A single valine on a strand of the target, a BIG2 domain-containing protein from Myroides, lies where the CDR2 and CDR3 loops of the starting nanobody converge. All structures and binding outcomes described here are computed, and none is measured.

Target sequence: MMKKVKVALVCAMVSMGLYSCNSDDNSSSGDGYEIVAKTSDNALINNIVVVEDGATETITELGKKEWSKSFSGKKVVAVSVTGGTVDAADKAGVLTLEVVKDGKVVKTSKADGSILVATISM

Starting nanobody: QVQLVESGGGLVQAGGSLRLSCAASGSISDIQIYGWYRQAPGKQRELVAAIVNDVITIYADSVKGRFTISRGNAKNTVYLQMNSLSVEDTAVYYCAAIRIRNDGYRLDAGGWDYWGQGTQVTVSS

Predicted starting complex, target first:
């Protein structure tokens, strides 16, 4: 018997966006997290490399101030992000990577300067 | 415990090309970033190029389109191919490396864990 006090079915119908009534009774649903990358307003993200249990995904020329991806928590994950200030003489750029789990930031990696490189892992 | 040894420097005429090599030895399995710096007389060291995770390349604006950083097949060598050289490229070129860490990296000269001895590149007009 699973030690859940009560099973409350909470379903939200939001424009067929991502929602789910939990259909998996395995206890793996609490392991997930999100990795969020953000730059300061004077900078952009250029490249992202995601490694999951040795499998690599690469995004180049992103050109945005934000990126995020959700992970199940079942694999070893490393994310590397590069970016830079739009004006190379501006040395006040910031790049922040965060692991967000259950609405909380549980890990942070931060770089600053004109050339921005940071890595975060779980 | 990591040694970096540069080679391939020398005298070249403007418009010419050189390929620098950096041989890495020792405990290199956890190197995250390799880079090339240069230092001209009377100037501070400046980043020329870096390679992150053997995949992502970063270049100074002054060398974009002319210089290429790459790794050798054996992963113990880093190259800098330098094309369309001009007298402003005259400098001592240094190989450098940073170990993996779970935080941001500083790509100023103070953020690198290991340095080579340097190799002179002289571009004559």
């Amino acid at each position: 018997m699973m030690k859940k006090v009560k099973v409350a079915l909470v379903c939200a119908m939001v424009s067929m966006g991502l929602y789910s009534c939990n259909s998996d009774d395995n206890s793996s649903s609490g392991d997930g997290y999100e990795i969020v990358a953000k730059t300061s307003d004077n900078a952009l993200i250029n490249n992202i490399v995601v490694v999951e249990d040795g499998a690599t995904e690469t995004i180049t020329e992103l050109g945005k101030k934000e990126w995020s991806k959700s992970f199940s928590g079942k694999k070893v994950v490393a994310v590397s992000v590069t970016g830079g200030t739009v004006d190379a003489a501006d040395k006040a750029g910031v790049l922040t990577l965060e692991v967000v789990k259950d609405g909380k930031v549980v890990k942070t990696s931060k770089a600053d300067g004109s050339i921005l490189v940071a890595t975060i892992s779980m | 415990q990591v040694q970096l040894v540069e080679s391939g420097g020398g005298l070249v005429q403007a418009g010419g090309s050189l390929r620098l090599s950096c041989a890495a030895s020792g405990s290199i399995s956890d190197i995250q970033i390799y880079g090339w710096y240069r230092q001209a007389p009377g100037k501070q060291r400046e980043l020329v190029a870096a390679i992150v995770n053997d995949v992502i390349t970063i270049y100074a604006d002054s060398v974009k389109g002319r210089f290429t950083i790459s790794r050798g097949n054996a992963k113990n060598t880093v190259y800098l191919q330098m094309n369309s050289l001009s007298v402003e490229d005259t400098a001592v070129y240094y190989c450098a490396a940073i170990r993996i860490r779970n935080d941001g990296y500083r790509l100023d000269a103070g953020g690198w864990d290991y340095w080579g001895q340097g190799t002179q590149v002289t571009v004559s007009s």

Numbering is sequential along each chain and follows no antibody scheme. The valine, target Val117, meets binder Val52, Tyr105 and Leu107. Each mutant is compared with the parent, the best design so far, which changes only where stated.

## Mutant 1: V55T

Binder Val55, in CDR2, rests against target Val49. Versus the parent, the V55T mutant is predicted to bind about equally well. Threonine only grazes Val49, suggesting that this hydrophobic contact contributes little.

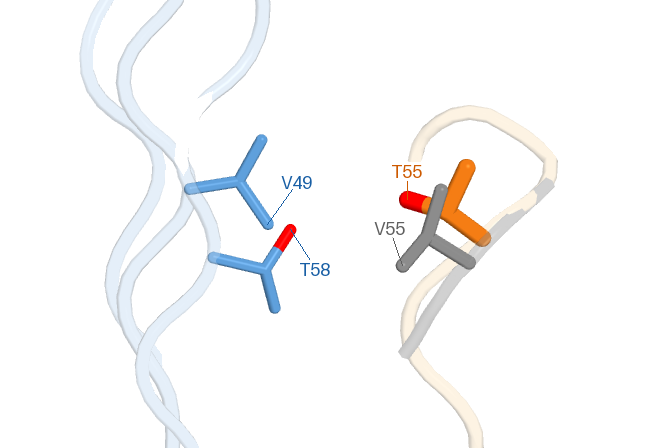
V55T near target Val49 and Thr58, with the old side chain gray, the new one orange and target residues blue. Only one of the repeated predictions is pictured each time, with dashes for its possible hydrogen bonds; the text follows the consensus of the predictions, so the two can differ.

## Mutant 2: N102L

Binder Asn102, in CDR3, lightly contacts target Lys107, Ser109, Thr119 and Ser121. The computed effect of N102L on binding is negative. The mutant cannot be placed reliably, but leucine plausibly suits these polar neighbours less well than an amide does.

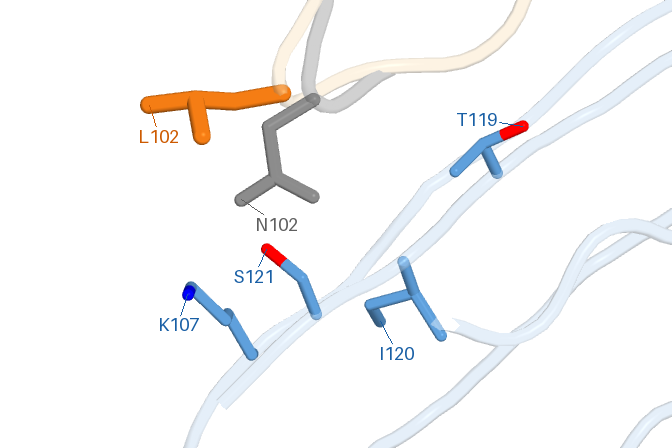
N102L laid onto the parent's pose, near target Lys107, Thr119 and Ser121.

## Mutant 3: I33R

Binder Ile33, in CDR1, brushes target Val117. For I33R, the predicted verdict is a severely impaired binder. No dependable pose emerges; a long, charged side chain may fit badly beside the valine or disturb the binder's own loops.

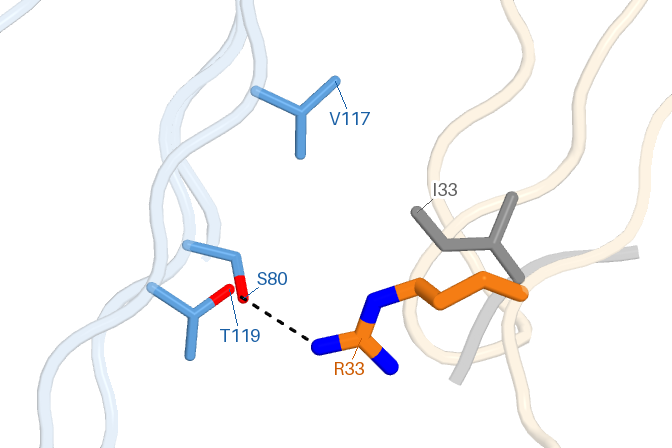
I33R with target Ser80, Val117 and Thr119.

## Mutant 4: S29L

Binder Ser29, in CDR1, has no lasting contact with the target. Against the parent, S29L is predicted to leave binding essentially unchanged. Leucine finds no partner either, so the position probably lies outside the interface.

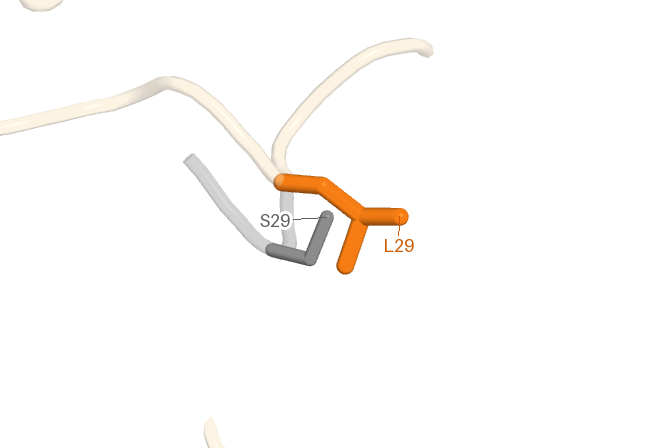
S29L, with no target residue close enough to be drawn.

## Mutant 5: Y105W

Binder Tyr105, in CDR3, lies against target Val117 and Ala118 and shares a backbone hydrogen bond with Val117. Versus the parent, Y105W is expected to give the weaker binder. Its placement is uncertain, but the larger indole may be hard to accommodate while the backbones stay paired.

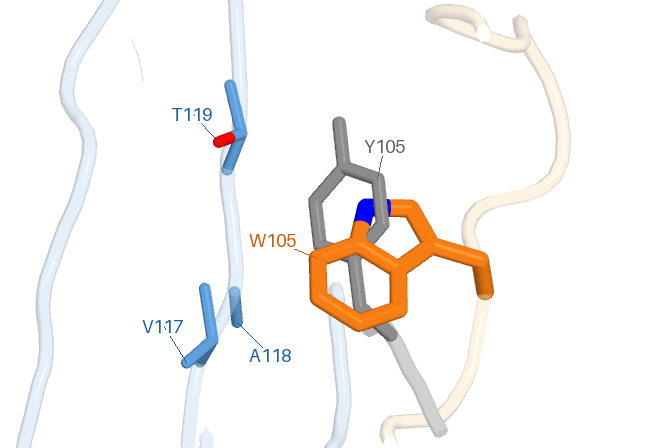
Y105W laid onto the parent's pose, beside target Val117, Ala118 and Thr119.

## Mutant 6: V55M

This replacement returns to binder Val55, the neighbour of target Val49. The computed outcome of V55M is roughly flat for binding. The pose shifts and methionine reaches target Thr56 as well as Val49, though the cost of ordering a flexible side chain may offset the added contact.

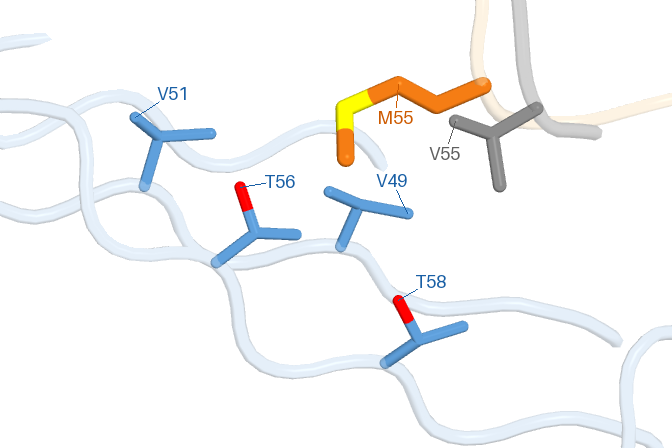
V55M with target Val49, Val51, Thr56 and Thr58.

## Mutant 7: G104Y

The backbone of binder Gly104, in CDR3, hydrogen-bonds to target Ser109 and to the backbone of Lys110. The modelled verdict on G104Y is impaired binding. No reliable arrangement is found. Glycine permits close approach and unusual backbone angles, either of which tyrosine could prevent.

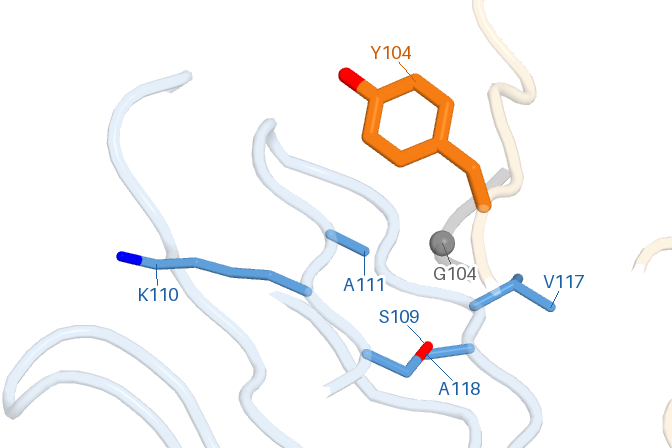
G104Y laid onto the parent's pose, near target Ser109, Lys110 and Val117.

## Mutant 8: I33V

This replacement trims a methyl group from binder Ile33, which lightly touches target Val117. Against the parent, I33V is predicted to make a poorer binder. The pose is unresolved, and so faint an original contact does not explain the loss.

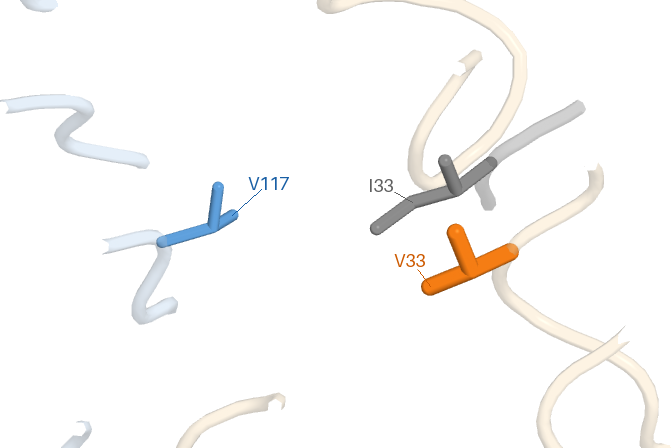
I33V beside target Val117.

## Mutant 9: N102D

Binder Asn102 sits loosely among target Lys107, Ser109, Thr119 and Ser121. Versus the parent, N102D is predicted to give the stronger binder, and it becomes the new parent.

Aspartate forms a salt bridge with target Lys107, contacts Ile120, and hydrogen-bonds to the side chain and backbone of Ser121. Elsewhere, binder Asp103 gains a backbone pairing with target Thr119, while binder Leu107 loses its contact with Val117. Because aspartate and asparagine are nearly the same shape, charge complementarity is the likely benefit, consistent with the poor showing of leucine.

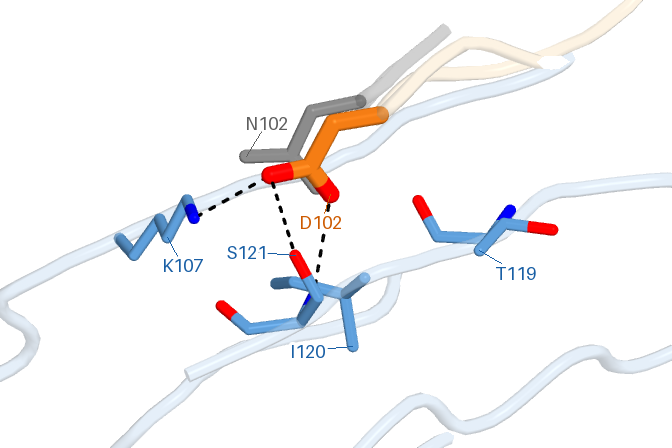
N102D with target Lys107, Thr119, Ile120 and Ser121.

## Mutant 10: G104D

In the new parent, the backbone of binder Gly104 still bonds to target Ser109. Computed against this parent, G104D is negative for binding. The nanobody adopts a different pose, with aspartate only skimming target Val106 and Lys107. As with tyrosine, the added side chain may obstruct the backbone's approach.

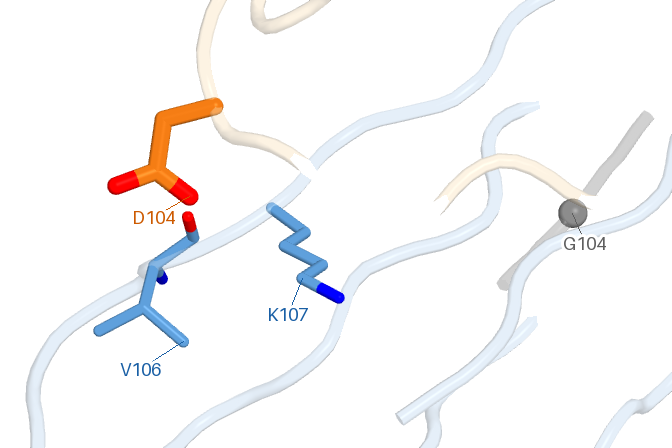
G104D near target Val106 and Lys107, with the parent laid onto the new pose.

## Mutant 11: R101L+D102F+G104N

In CDR3, binder Arg101 grazes target Thr119, Asp102 engages target Lys107, Ile120 and Ser121, and Gly104 bonds to target Ser109. The predicted verdict on R101L+D102F+G104N is a greatly impaired binder. No trustworthy pose results. Losing both the salt bridge and the glycine is a plausible cause, although the individual effects cannot be separated.

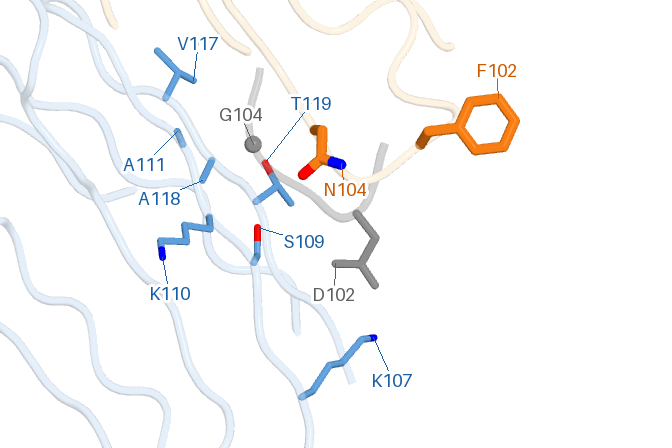
D102F+G104N laid onto the parent's pose, near target Lys107, Ser109, Lys110 and Thr119.

## Mutant 12: R106T

Binder Arg106, in CDR3, makes no persistent contact with the target. Against the parent, R106T is predicted to make a far better binder, and it is carried forward with N102D.

Threonine lies lightly along target residues Asp112 to Leu116, and the pose shifts. Binder Leu107 now pairs its backbone with that of target Ile115, framework Leu47 meets the same isoleucine, and binder Ile58 settles against target Thr82. Binder Gln32 gives up hydrogen bonds to target Ser80 and Thr119, and binder Ile56 leaves target Asn47. The gain is probably indirect: a short, strand-favoring residue may let CDR3 align more closely with the target strand.

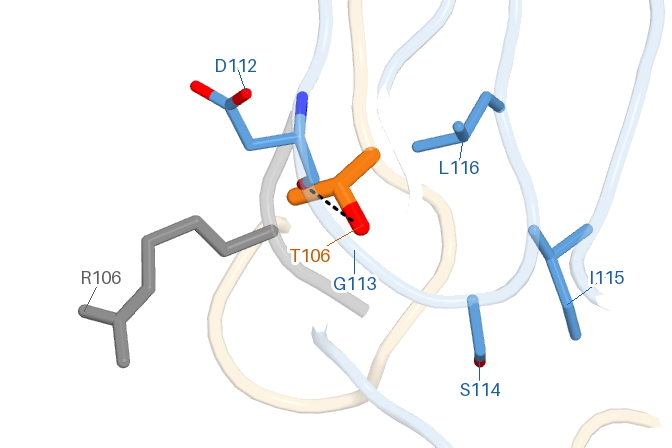
R106T alongside target Asp112, Gly113, Ser114, Ile115 and Leu116.

## Mutant 13: T106Y

Binder Thr106 skirts the target from Asp112 to Leu116. Versus the parent, the T106Y mutant is expected to bind much more weakly. Tyrosine keeps only a faint contact with Asp112, and the previous shift largely reverses: binder Leu47 and the Leu107 backbone release target Ile115, while binder Ile58 moves from Thr82 to Ile115. Since arginine and tyrosine both fare poorly, bulk seems a likelier obstacle than charge.

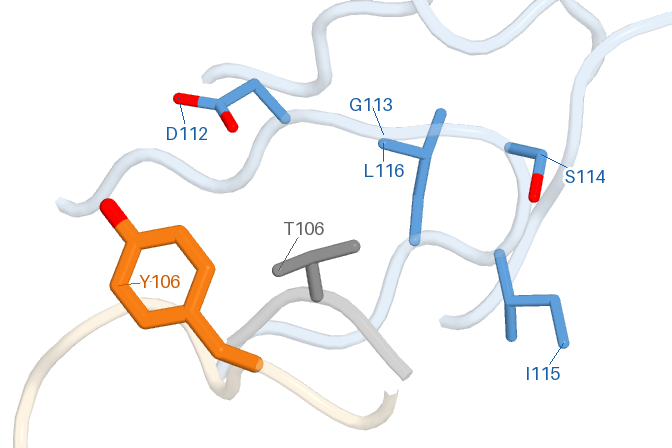
T106Y with the target segment from Asp112 to Leu116.

## Mutant 14: G104Q+L107Y+D108E

Binder Gly104 bonds to target Ser109 and Lys110, while binder Leu107 pairs with the Ile115 backbone and covers Ile115 and Val117. Binder Asp108, also in CDR3, nestles against target Gly113 and Ser114 and hydrogen-bonds to Ser114 and Ile115. The computed effect of G104Q+L107Y+D108E on binding is strongly negative.

In a different pose, Gln104 brushes target Val106, Lys107 and Met122, Tyr107 rests on target Thr108, and Glu108 just reaches target Lys110. Disrupted backbone pairing probably underlies the loss, but no single replacement can be blamed.

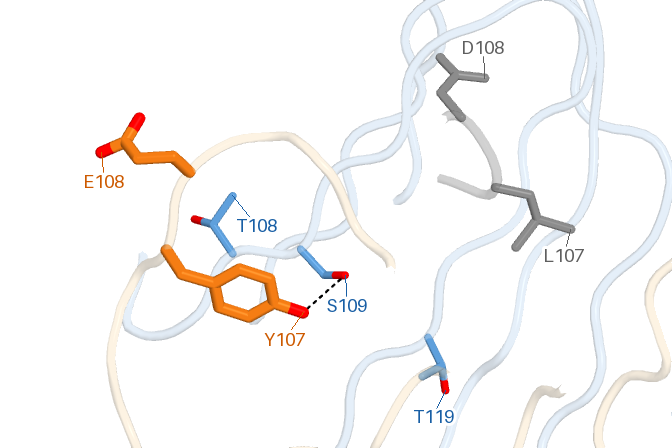
L107Y+D108E near target Thr108, Ser109 and Thr119, with the parent laid onto the new pose.

## Mutant 15: Q32A+I33T+V55L

In the current parent, binder Gln32 in CDR1 only grazes target Thr119, and neither Ile33 nor Val55 holds a stable target contact. The predicted verdict on Q32A+I33T+V55L is an improved binder, and all three replacements are kept.

Ala32 and Thr33 make no lasting contact, whereas Leu55 reaches target Val49. As the pose shifts, binder Asn53 gains a hydrogen bond to target Thr119, Ile56 regains target Asn47, and Thr106 bonds to the backbone of target Ile115. Binder Asp108 loses its bond to the Ser114 side chain. Better seating of CDR2 may account for the gain, but the credit belongs to the set as a whole.

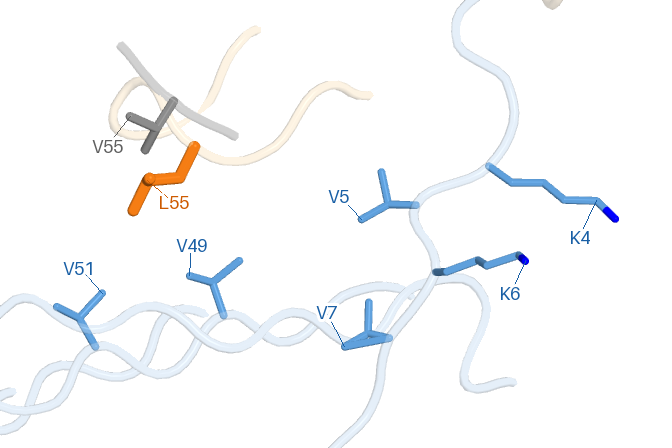
V55L with nearby target residues, including Val49 and Val51.

## The resulting design

The best design overall carries Q32A+I33T+V55L+N102D+R106T. It is predicted to bind far better than the starting nanobody, and its interface is modelled with confidence.

Final sequence: QVQLVESGGGLVQAGGSLRLSCAASGSISDIATYGWYRQAPGKQRELVAAIVNDLITIYADSVKGRFTISRGNAKNTVYLQMNSLSVEDTAVYYCAAIRIRDDGYTLDAGGWDYWGQGTQVTVSS

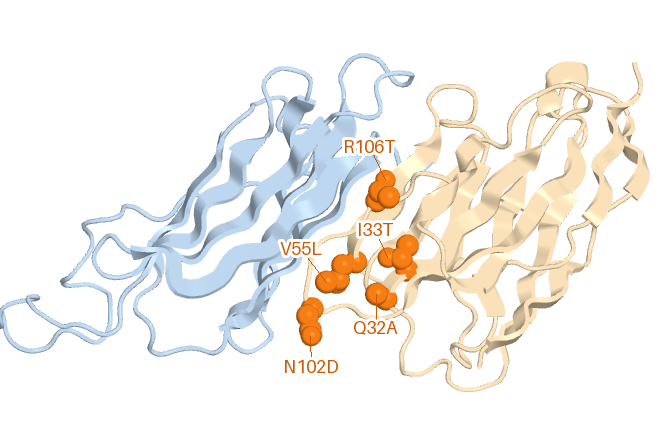
The whole final complex, with the target pale blue, the binder pale orange and side chains that differ from the start shown as orange spheres.

The predictions favor a CDR3 that pairs backbone to backbone with the target, joining binder Gly104 to target Lys110, Tyr105 to Val117, and Leu107 to Ile115. Among the residues tried, they prefer glycine at binder position 104, tyrosine over tryptophan at 105, and compact threonine at 106. Aspartate is preferred at 102, although its salt bridge to target Lys107 is not among the final design's contacts. Binder Asp108 adds hydrogen bonds to the target backbone at Ser114 and Ile115.

Around this pairing, the models favor aliphatic side chains: binder Leu47, Val52 and Leu107 over target Ile115 and Val117, and binder Leu55, Ile56 and Ile58 across the patch containing target Val49 and Thr82. Binder Asn53 supplies a polar partner for target Ser80 and Thr119.

The predictions disfavor replacing Gly104, adding bulk at 106 or putting a hydrophobic residue at 102. Position 33 calls for caution, since arginine and valine each fare worse alone and threonine is accepted only as part of a combination.